The target is a protein-tyrosine-phosphatase from Bacteroidota: MIKVLFVCSKNKWRSRTAETIFKNTAGLHVRSAGTERSAQIRLTQKLIEWAEVIFVMENKHKTRIQKTFRAALENQELVVLDIPDLYPYMDEALIKLLEDSVAYYFEEE

The starting binder is an antibody Fv: VH: QVQLVQSGAEVKKPGSSVKVSCEASGVPVYTTTVSWVRQAPGQGLEWMGGIFAFRDTTNYAQKFQGRVTITADGLTSTVYMELSRLRSEDTAVYFCARGGSRLQKDKRGLDIWGQGTMVTVSA VL: DIQMTQSPSSLSASVGDRVTITCRASQSVGNKLNWYQQKPGKAPSLLIFSASNLRSGVPSRFSGSGSGTDFTLTISSLQPEDFATYYCQQKIDGLSTFGQGTKVEIK

Predicted starting complex, target first:
């Protein structure tokens, strides 16, 4: 099982949608969190340490993790998906973006 | 320990089918591309096809289109190759091999191979 | 399917010789070209990926070069353990083809 963490700001829409659509994917153990205090699930040092791959929606999330959780970052793959905050939870366009983006990084060149 | 362990040797009659398994340990098979490559006695490597189970994508070499089926089972971390309508020229060692991922720059090409499965087709 | 043609089909060389094997694609494959070594009775082993990148643990006497349609594997100073058959492989758009192989023998 690959441990995958999806991160956005509030853990309402983008990262929550990612968790929902990938939670039943064979070979993956999926969790999600947000970087802001108002997030439904706040990002923690334990979540960073748990993850093998961290998909963040925007570069600002990567920057926040690198500043706040530097000591917890060791061997994790930290990847920016570049998915803007334009989609409600489970929006069909968001689902397609997430599926295509995540598959791109697992697939060989 | 990372390895691909294949099912044992098989002897088959012409016209039958064979299904070879490839079980991964310490390495994911559902989120990487797995290829099947065969080698007839004294001959070169022949790519048969591959599966990227994450997208449910299979690709087959033109020569095997319609005779080969590659599937994956994420629960058992196993990939299968089934070859139908066997002929004597299908006698070969069949290998599974794992492809790389964009997440790991040094894991390109077929970097982990199974031990091979001898399939003999004779009357 | 993209055809891959290796030259030579076989060669004999002495320990210490420089060995060069070529691989030609029927159409451009960019840098999507890998090299494998196979010893008798064994599975193939990856040597070089993406035309010129040496896999970790492979001796530095091995090198790869080329792009597009013409590729070269070079062994700068052949060693006794380098007796094997060598294969190029292209992989484009989820499809793959191996060259026919080059057998390297000591003589």
């Amino acid at each position: 099982m690959i441990k995958v963490l999806f991160v956005c700001s509030k853990n309402k829409w983008r990262s929550r949608t990612a968790e929902t659509i990938f939670k039943n994917t064979a070979g993956l153990h999926v969790r999600s969190a947000g970087t802001e205090r108002s997030a439904q699930i706040r990002l923690t040092q334990k979540l960073i340490e748990w993850a093998e791959v961290i998909f963040v929606m925007e570069n600002k999330h990567k920057t926040r993790i690198q500043k706040t959780f530097r000591a917890a970052l060791e061997n994790q793959e930290l990847v920016v998906l570049d998915i803007p905050d334009l989609y409600p939870y489970m929006d069909e366009a968001l689902i397609k973006l997430l599926e295509d983006s995540v598959a791109y990084y697992f697939e060989e060149e | 320990q990372v390895q691909l362990v294949q099912s044992g040797a098989e002897v088959k009659k012409p016209g039958s089918s064979v299904k070879v398994s490839c079980e991964a340990s310490g390495v994911p098979v559902y989120t990487t591309t797995v290829s099947w490559v065969r080698q007839a006695p004294g001959q070169g490597l022949e790519w048969m096809g591959g599966i990227f189970a994450f997208r449910d994508t299979t690709n087959y070499a033109q020569k095997f289109q319609g005779r080969v089926t590659i599937t994956a089972d994420g629960l058992t971390s196993t990939v299968y190759m089934e070859l139908s309508r066997l002929r004597s020229e299908d006698t070969a060692v069949y290998f599974c091999a794992r492809g790389g991922s964009r997440l790991q720059k040094d894991k390109r090409g077929l970097d982990i191979w199974g031990q091979g499965t001898m399939v003999t087709v004779s009357a | 399917d993209i055809q891959m043609t290796q030259s030579p089909s076989s060669l004999s060389a002495s320990v210490g010789d420089r060995v060069t094997i070529t691989c030609r694609a029927s159409q451009s494959v960019g840098n999507k070209l890998n090299w494998y070594q196979q010893k008798p009775g064994k599975a193939p082993s990856l040597l070089i990926f993406s035309a010129s990148n040496l896999r970790s643990g492979v001796p530095s006497r091995f090198s790869g070069s080329g792009s597009g349609t013409d590729f070269t594997l070079t062994i700068s100073s052949l060693q006794p353990e380098d007796f094997a058959t060598y294969y190029c492989q292209q992989k484009i758009d989820g499809l793959s083809t191996f060259g026919q192989g080059t057998k390297v023998e000591i003589k």

The site combines a hydrophobic surface, including target Phe22, Val53, Tyr105 and Phe106, with acidic residues, notably the tail of Glu107, Glu108 and Glu109. Binder residues are labelled heavy or light and numbered sequentially along each chain. All structures and outcomes here come from computation rather than measurement. Each variant is compared with its parent, the best design so far.

## Variant 1

Q: What does heavy Q104N, a shortening in CDR-H3, do?

A: It ranks higher and becomes the parent. Heavy Gln104 has no stable partner, while the new asparagine grazes target Glu77, and neighbouring heavy Leu103 now packs against that glutamate. The shorter amide may help the loop settle.

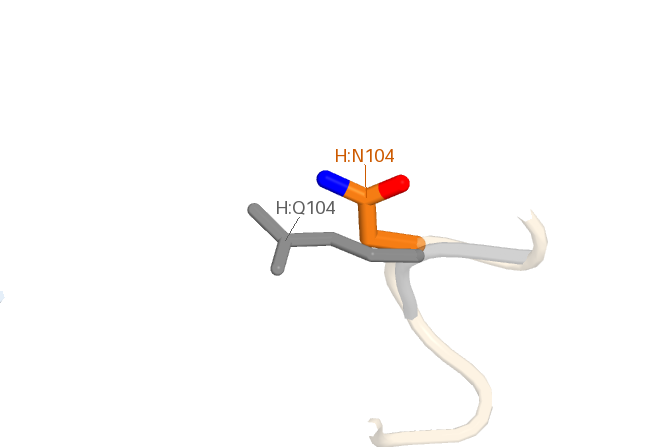
Heavy Q104N is shown with the old side chain gray and the new one orange; target residues, blue in close-ups, are too distant to appear here. In every panel, a dashed line is a polar contact in that particular model; some don't hold up in repeat predictions, and the text doesn't count them.

## Variant 2

Q: How does heavy R55Y/G100K fare?

A: It ranks far lower. In the parent, heavy Arg55 forms a salt bridge with target Asp100, and the backbone of heavy Gly100 hydrogen-bonds to target Glu108. The variant cannot be placed reliably on the target. Losing the charge pair or crowding the glycine's position could each be responsible.

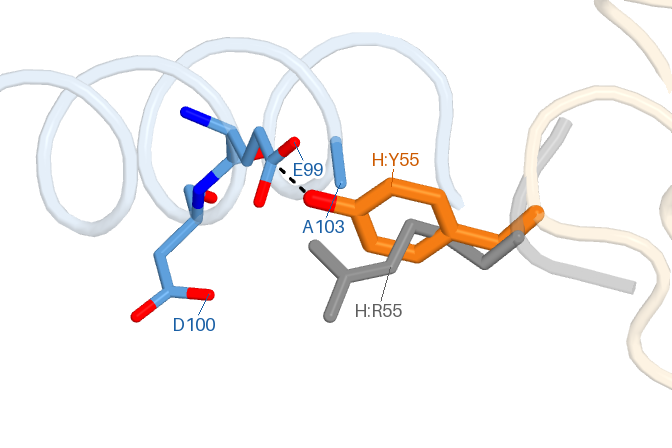
Heavy R55Y is shown beside target Glu99, Asp100 and Ala103.

## Variant 3

Q: What follows from heavy F52Y/F54R/N104L?

A: Computed binding goes down sharply. The parent's heavy Phe52 lies against target Phe106 and Glu107, and heavy Phe54 covers a largely nonpolar patch including target Phe22, Val102 and Ala103. Arginine would plausibly suit that patch poorly, but there is no dependable model of this complex, and the three changes cannot be separated.

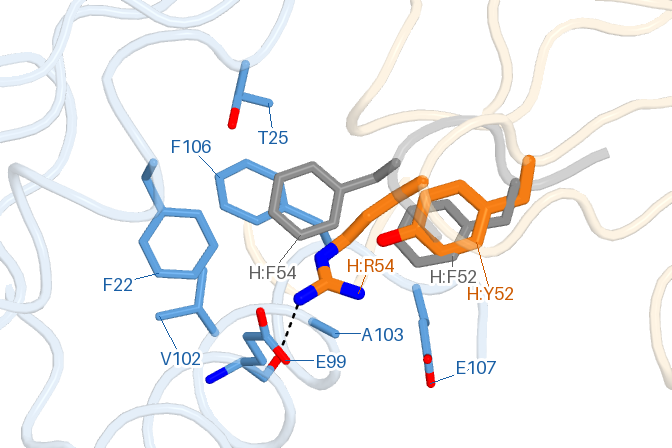
Heavy F52Y/F54R appears with target residues including Phe22, Ala103, Phe106 and Glu107.

## Variant 4

Q: Where does heavy P28D/D106R rank?

A: It ranks better, and both changes are carried forward. Heavy Asp106 has no lasting contact, whereas arginine there rests on target Ile2 and forms a salt bridge with target Glu52. Heavy Asn104 gains a backbone hydrogen bond to target Glu77, and heavy Lys105 meets target Asn75 and Gln76.

Meanwhile, heavy Asp28 gives up proline's packing on target Ile2, and heavy Gly100 loses its bond to target Glu108. Reversing a negative charge near an acidic surface seems the likelier benefit, though it is not tested alone.

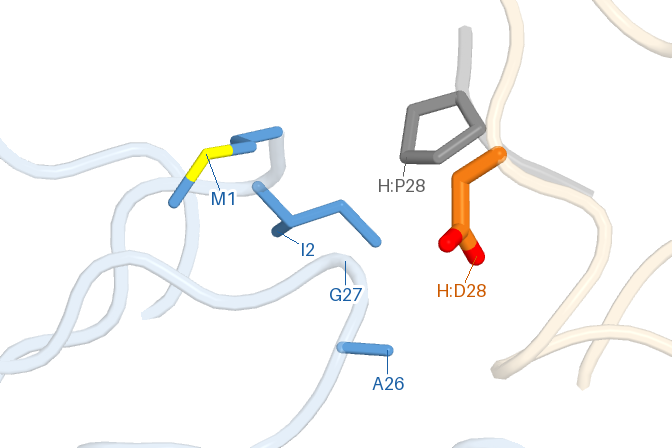
Heavy P28D is shown near target Met1, Ile2, Ala26 and Gly27.

## Variant 5

Q: What happens with two histidines, heavy R55H/K105H?

A: Predicted affinity is lower, so the parent stays. Heavy His55 hydrogen-bonds to target Asp100 in place of arginine's salt bridge. Heavy His105 adds a hydrogen bond to target Glu77 but lacks lysine's packing against target Asn75 and Gln76. Histidine is shorter and mostly neutral, which may serve less well among these acids.

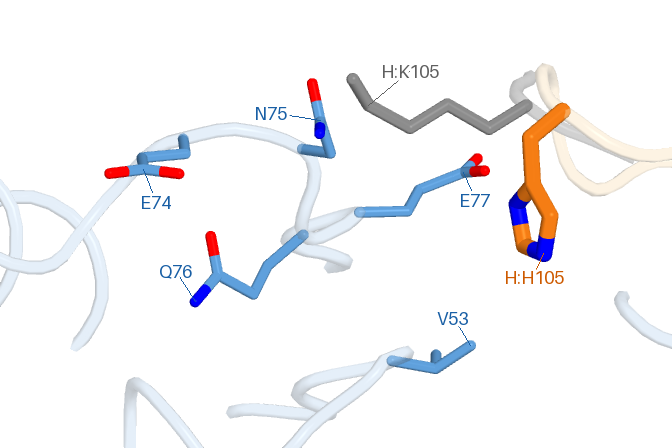
Heavy K105H is drawn with target Val53, Glu74, Asn75, Gln76 and Glu77.

## Variant 6

Q: How does heavy L103Y with light K32L compare with the parent?

A: It is predicted to bind much more weakly. Heavy Tyr103 still reaches target Val53 and Phe106, but loses leucine's packing against target Tyr105, and heavy Asn104 and Lys105 shed contacts. The larger ring may displace the loop. Light Leu32 touches target Glu109 but cannot form lysine's salt bridge, although heavy Arg108 picks one up. Either change could contribute to the drop.

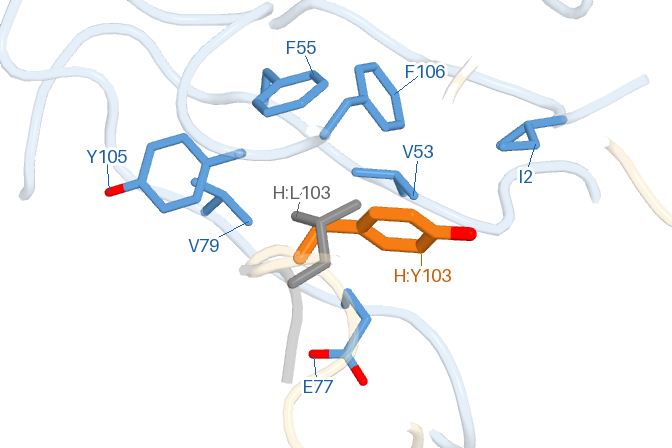
Heavy L103Y sits among target residues including Val53, Phe55, Tyr105 and Phe106.

## Variant 7

Q: What is the effect of heavy N104A with light D93N/G94S?

A: The ranking is essentially unchanged, and the parent is kept. Heavy Ala104 preserves the hydrogen bond to target Glu77, which comes from the binder's backbone and needs no amide side chain. Both light positions only skim the target's tail, before and after.

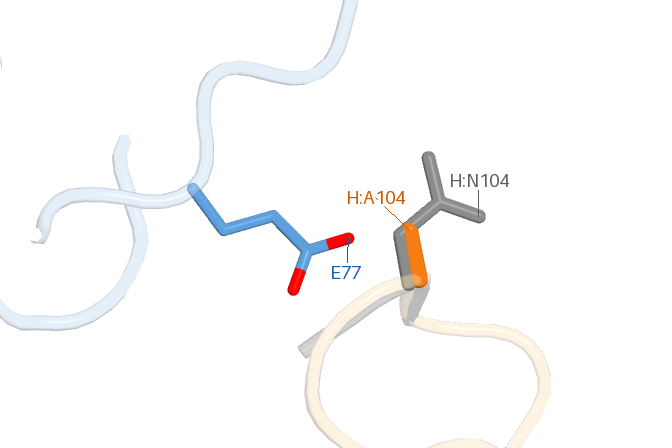
Heavy N104A is shown next to target Glu77.

## Variant 8

Q: What comes of heavy D28P/L103P with light K32R?

A: The variant ranks far worse. Its placement on the target is uncertain, so only the old contacts offer clues. Heavy Leu103 packs into the hydrophobic surface and pairs its backbone with that of target Tyr105. Proline lacks a backbone NH and restricts loop shape, making it the main suspect; the other changes restore a starting residue and conserve a charge.

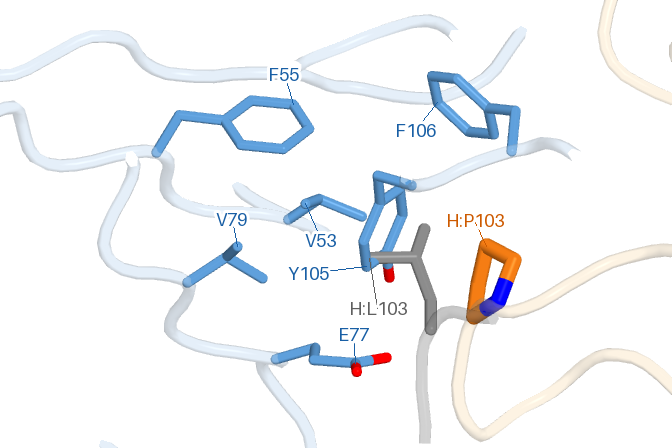
Heavy L103P appears with target residues including Val53, Phe55, Tyr105 and Phe106.

## Variant 9

Q: What does adding a methyl group through heavy G100A do?

A: Predicted affinity is far lower. In this comparison the parent's heavy Gly100 makes a backbone hydrogen bond to target Glu108, while alanine only brushes the tail. Further along, heavy Lys105 and Arg106 lose packing contacts. This lone change suggests that the loop needs glycine's small size or backbone freedom.

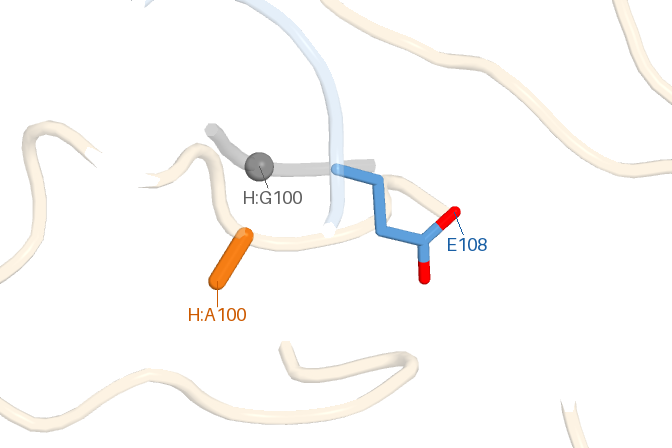
Heavy G100A is shown beside target Glu108.

## Variant 10

Q: How does heavy T33K/L103Y turn out?

A: It ranks much lower. Heavy Lys33 turns threonine's faint contact with target Glu108 into a salt bridge, and heavy Arg55 and Arg102 gain bridges to target Glu107. However, heavy Tyr103 loses the backbone pairing with target Tyr105, and the next two heavy residues lose their backbone bonds to target Glu77. Added charge pairs apparently cannot offset a disturbed loop. Both variants containing heavy L103Y fare badly, which implicates it without isolating it.

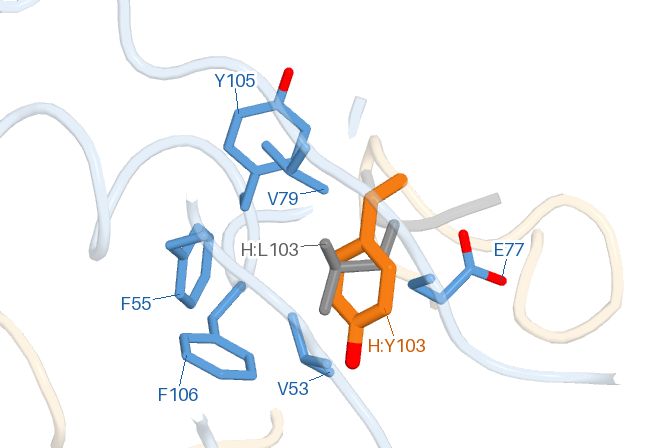
Heavy L103Y is drawn with target Val53, Phe55, Glu77, Val79, Tyr105 and Phe106.

## Variant 11

Q: What about heavy G100R/S101L with light K91R?

A: Computed binding falls steeply, and no trustworthy bound arrangement emerges. In the parent, heavy Ser101 lies against target Phe106, and light Lys91 pairs with target Glu108. Since even alanine is costly in place of heavy Gly100, arginine there could be explanation enough, leaving the other changes unjudged.

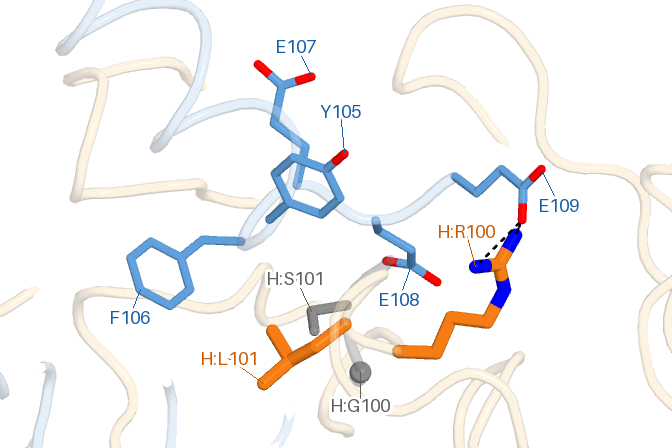
Heavy G100R/S101L is shown along target Tyr105 through Glu109.

## Variant 12

Q: Where does heavy D28P/T31I/R106N leave the design?

A: It ranks about level with the parent and is not adopted. Heavy Asn106 loses arginine's contacts with target Ile2 and Glu52. Heavy Pro28 regains packing on target Ile2 and Gly27, while heavy Ile31 touches target Leu28 and Phe106 as threonine does. Heavy Tyr30 gains contact with target Thr25, and heavy Thr33 with target Glu108. The gains and losses may cancel.

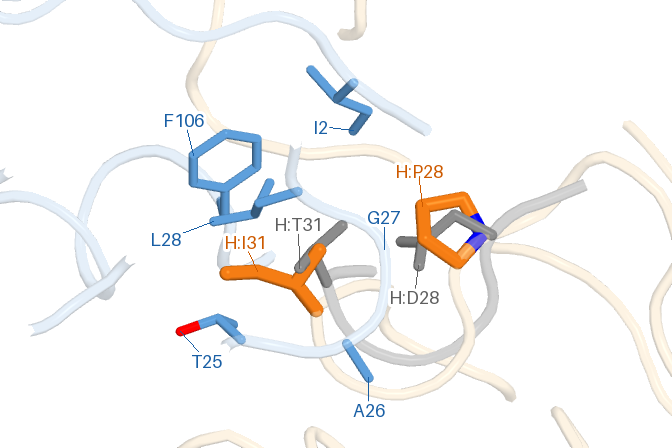
Heavy D28P/T31I appears near target residues including Ile2, Gly27, Leu28 and Phe106.

## Variant 13

Q: What results from heavy Y30H/T31I with light D93N?

A: The variant is predicted to bind more tightly and becomes the parent. Heavy His30 rests on target Ala26 as tyrosine does, heavy Ile31 keeps target Leu28 but leaves Phe106, and light Asn93 remains marginal. Nearby, heavy Thr33 gains a hydrogen bond to the backbone of target Glu108. CDR-H1 may sit more favorably, but the contacts do not clearly explain the gain or single out a change.

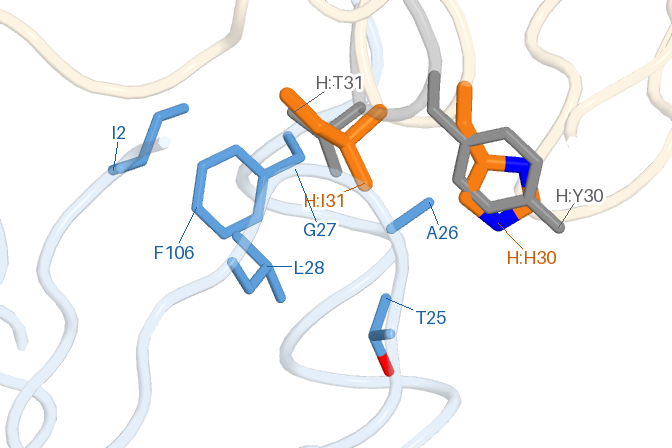
Heavy Y30H/T31I is shown with target residues including Ala26, Leu28 and Phe106.

## Variant 14

Q: How does the design respond to heavy S101A/L103K?

A: Its predicted affinity is much lower. Heavy Ala101 loses serine's hydrogen bond to the target Tyr105 backbone and its contact with target Phe106. Heavy Lys103 hardly reaches target Tyr105, giving up leucine's packing and backbone pairing. Neighbouring hydrogen bonds also disappear. The cost of burying a charge probably matters, as may the missing hydroxyl.

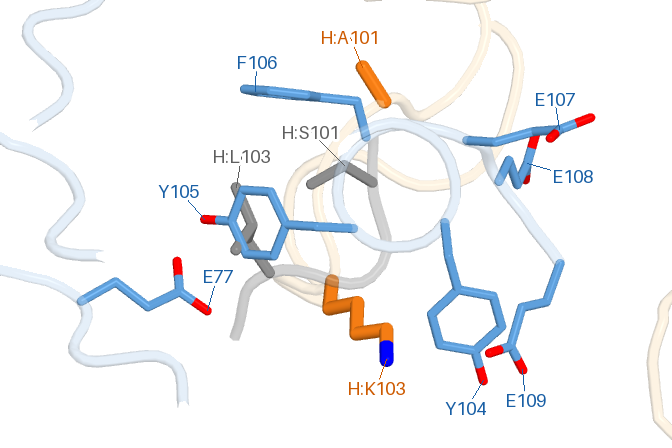
Heavy S101A/L103K is drawn beside target Glu77 and Tyr104 through Glu109.

## Variant 15

Q: What does heavy F52S/N104R do?

A: It ranks far worse, and the parent stands. Heavy Ser52 keeps contact with target Glu107 but loses the ring's packing against target Ala103 and Phe106. Heavy Arg104 retains the backbone bond to target Glu77 and adds packing there, while heavy Lys105 loses some of its own. Removing the aromatic ring is a plausible cause, though the arginine may share the blame.

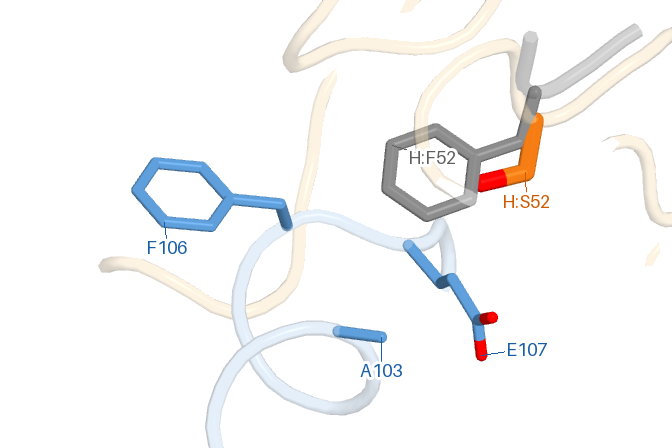
Heavy F52S is shown with target Ala103, Phe106 and Glu107.

## The final design

The best design is variant 13: VH: QVQLVQSGAEVKKPGSSVKVSCEASGVDVHITTVSWVRQAPGQGLEWMGGIFAFRDTTNYAQKFQGRVTITADGLTSTVYMELSRLRSEDTAVYFCARGGSRLNKRKRGLDIWGQGTMVTVSA VL: DIQMTQSPSSLSASVGDRVTITCRASQSVGNKLNWYQQKPGKAPSLLIFSASNLRSGVPSRFSGSGSGTDFTLTISSLQPEDFATYYCQQKINGLSTFGQGTKVEIK

It carries heavy P28D/Y30H/T31I/Q104N/D106R and light D93N. It ranks far higher than the start, and its interface is predicted with confidence.

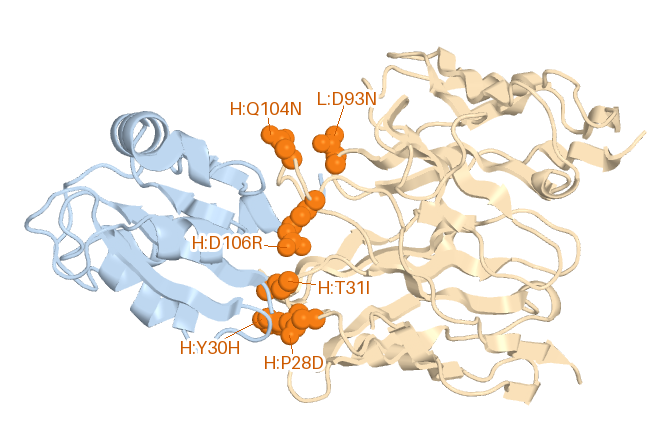
The whole final complex is shown with the target pale blue, the binder pale orange and the side chains that differ from the start as orange spheres.

## What this target wants

The predictions favor a CDR-H3 that lies closely along the target's last residues. That means glycine at heavy 100, followed by heavy Ser101, Arg102 and Leu103, which hydrogen-bond to the target backbone. The leucine also fits against target Val53, Phe55, Tyr105 and Phe106. Alongside it, the rings of heavy Phe52 and Phe54 cover the nonpolar surface around target Ala103.

Around this core, the favored designs meet acids with long, positive side chains: heavy Arg55 with target Asp100, light Lys91 with target Glu108, and light Lys32 with target Glu109. Heavy Arg106 adds a pair with target Glu52, though its loss appears compensable. There is more latitude at the edges, in heavy 28, 30 and 31, and at heavy 104, where a short side chain appears sufficient.

The predictions argue most directly against replacing heavy Gly100. Evidence from combined changes also discourages tyrosine, proline or lysine at heavy 103, small polar or charged replacements for the CDR-H2 rings, and new salt bridges gained at the expense of CDR-H3's backbone hydrogen bonds.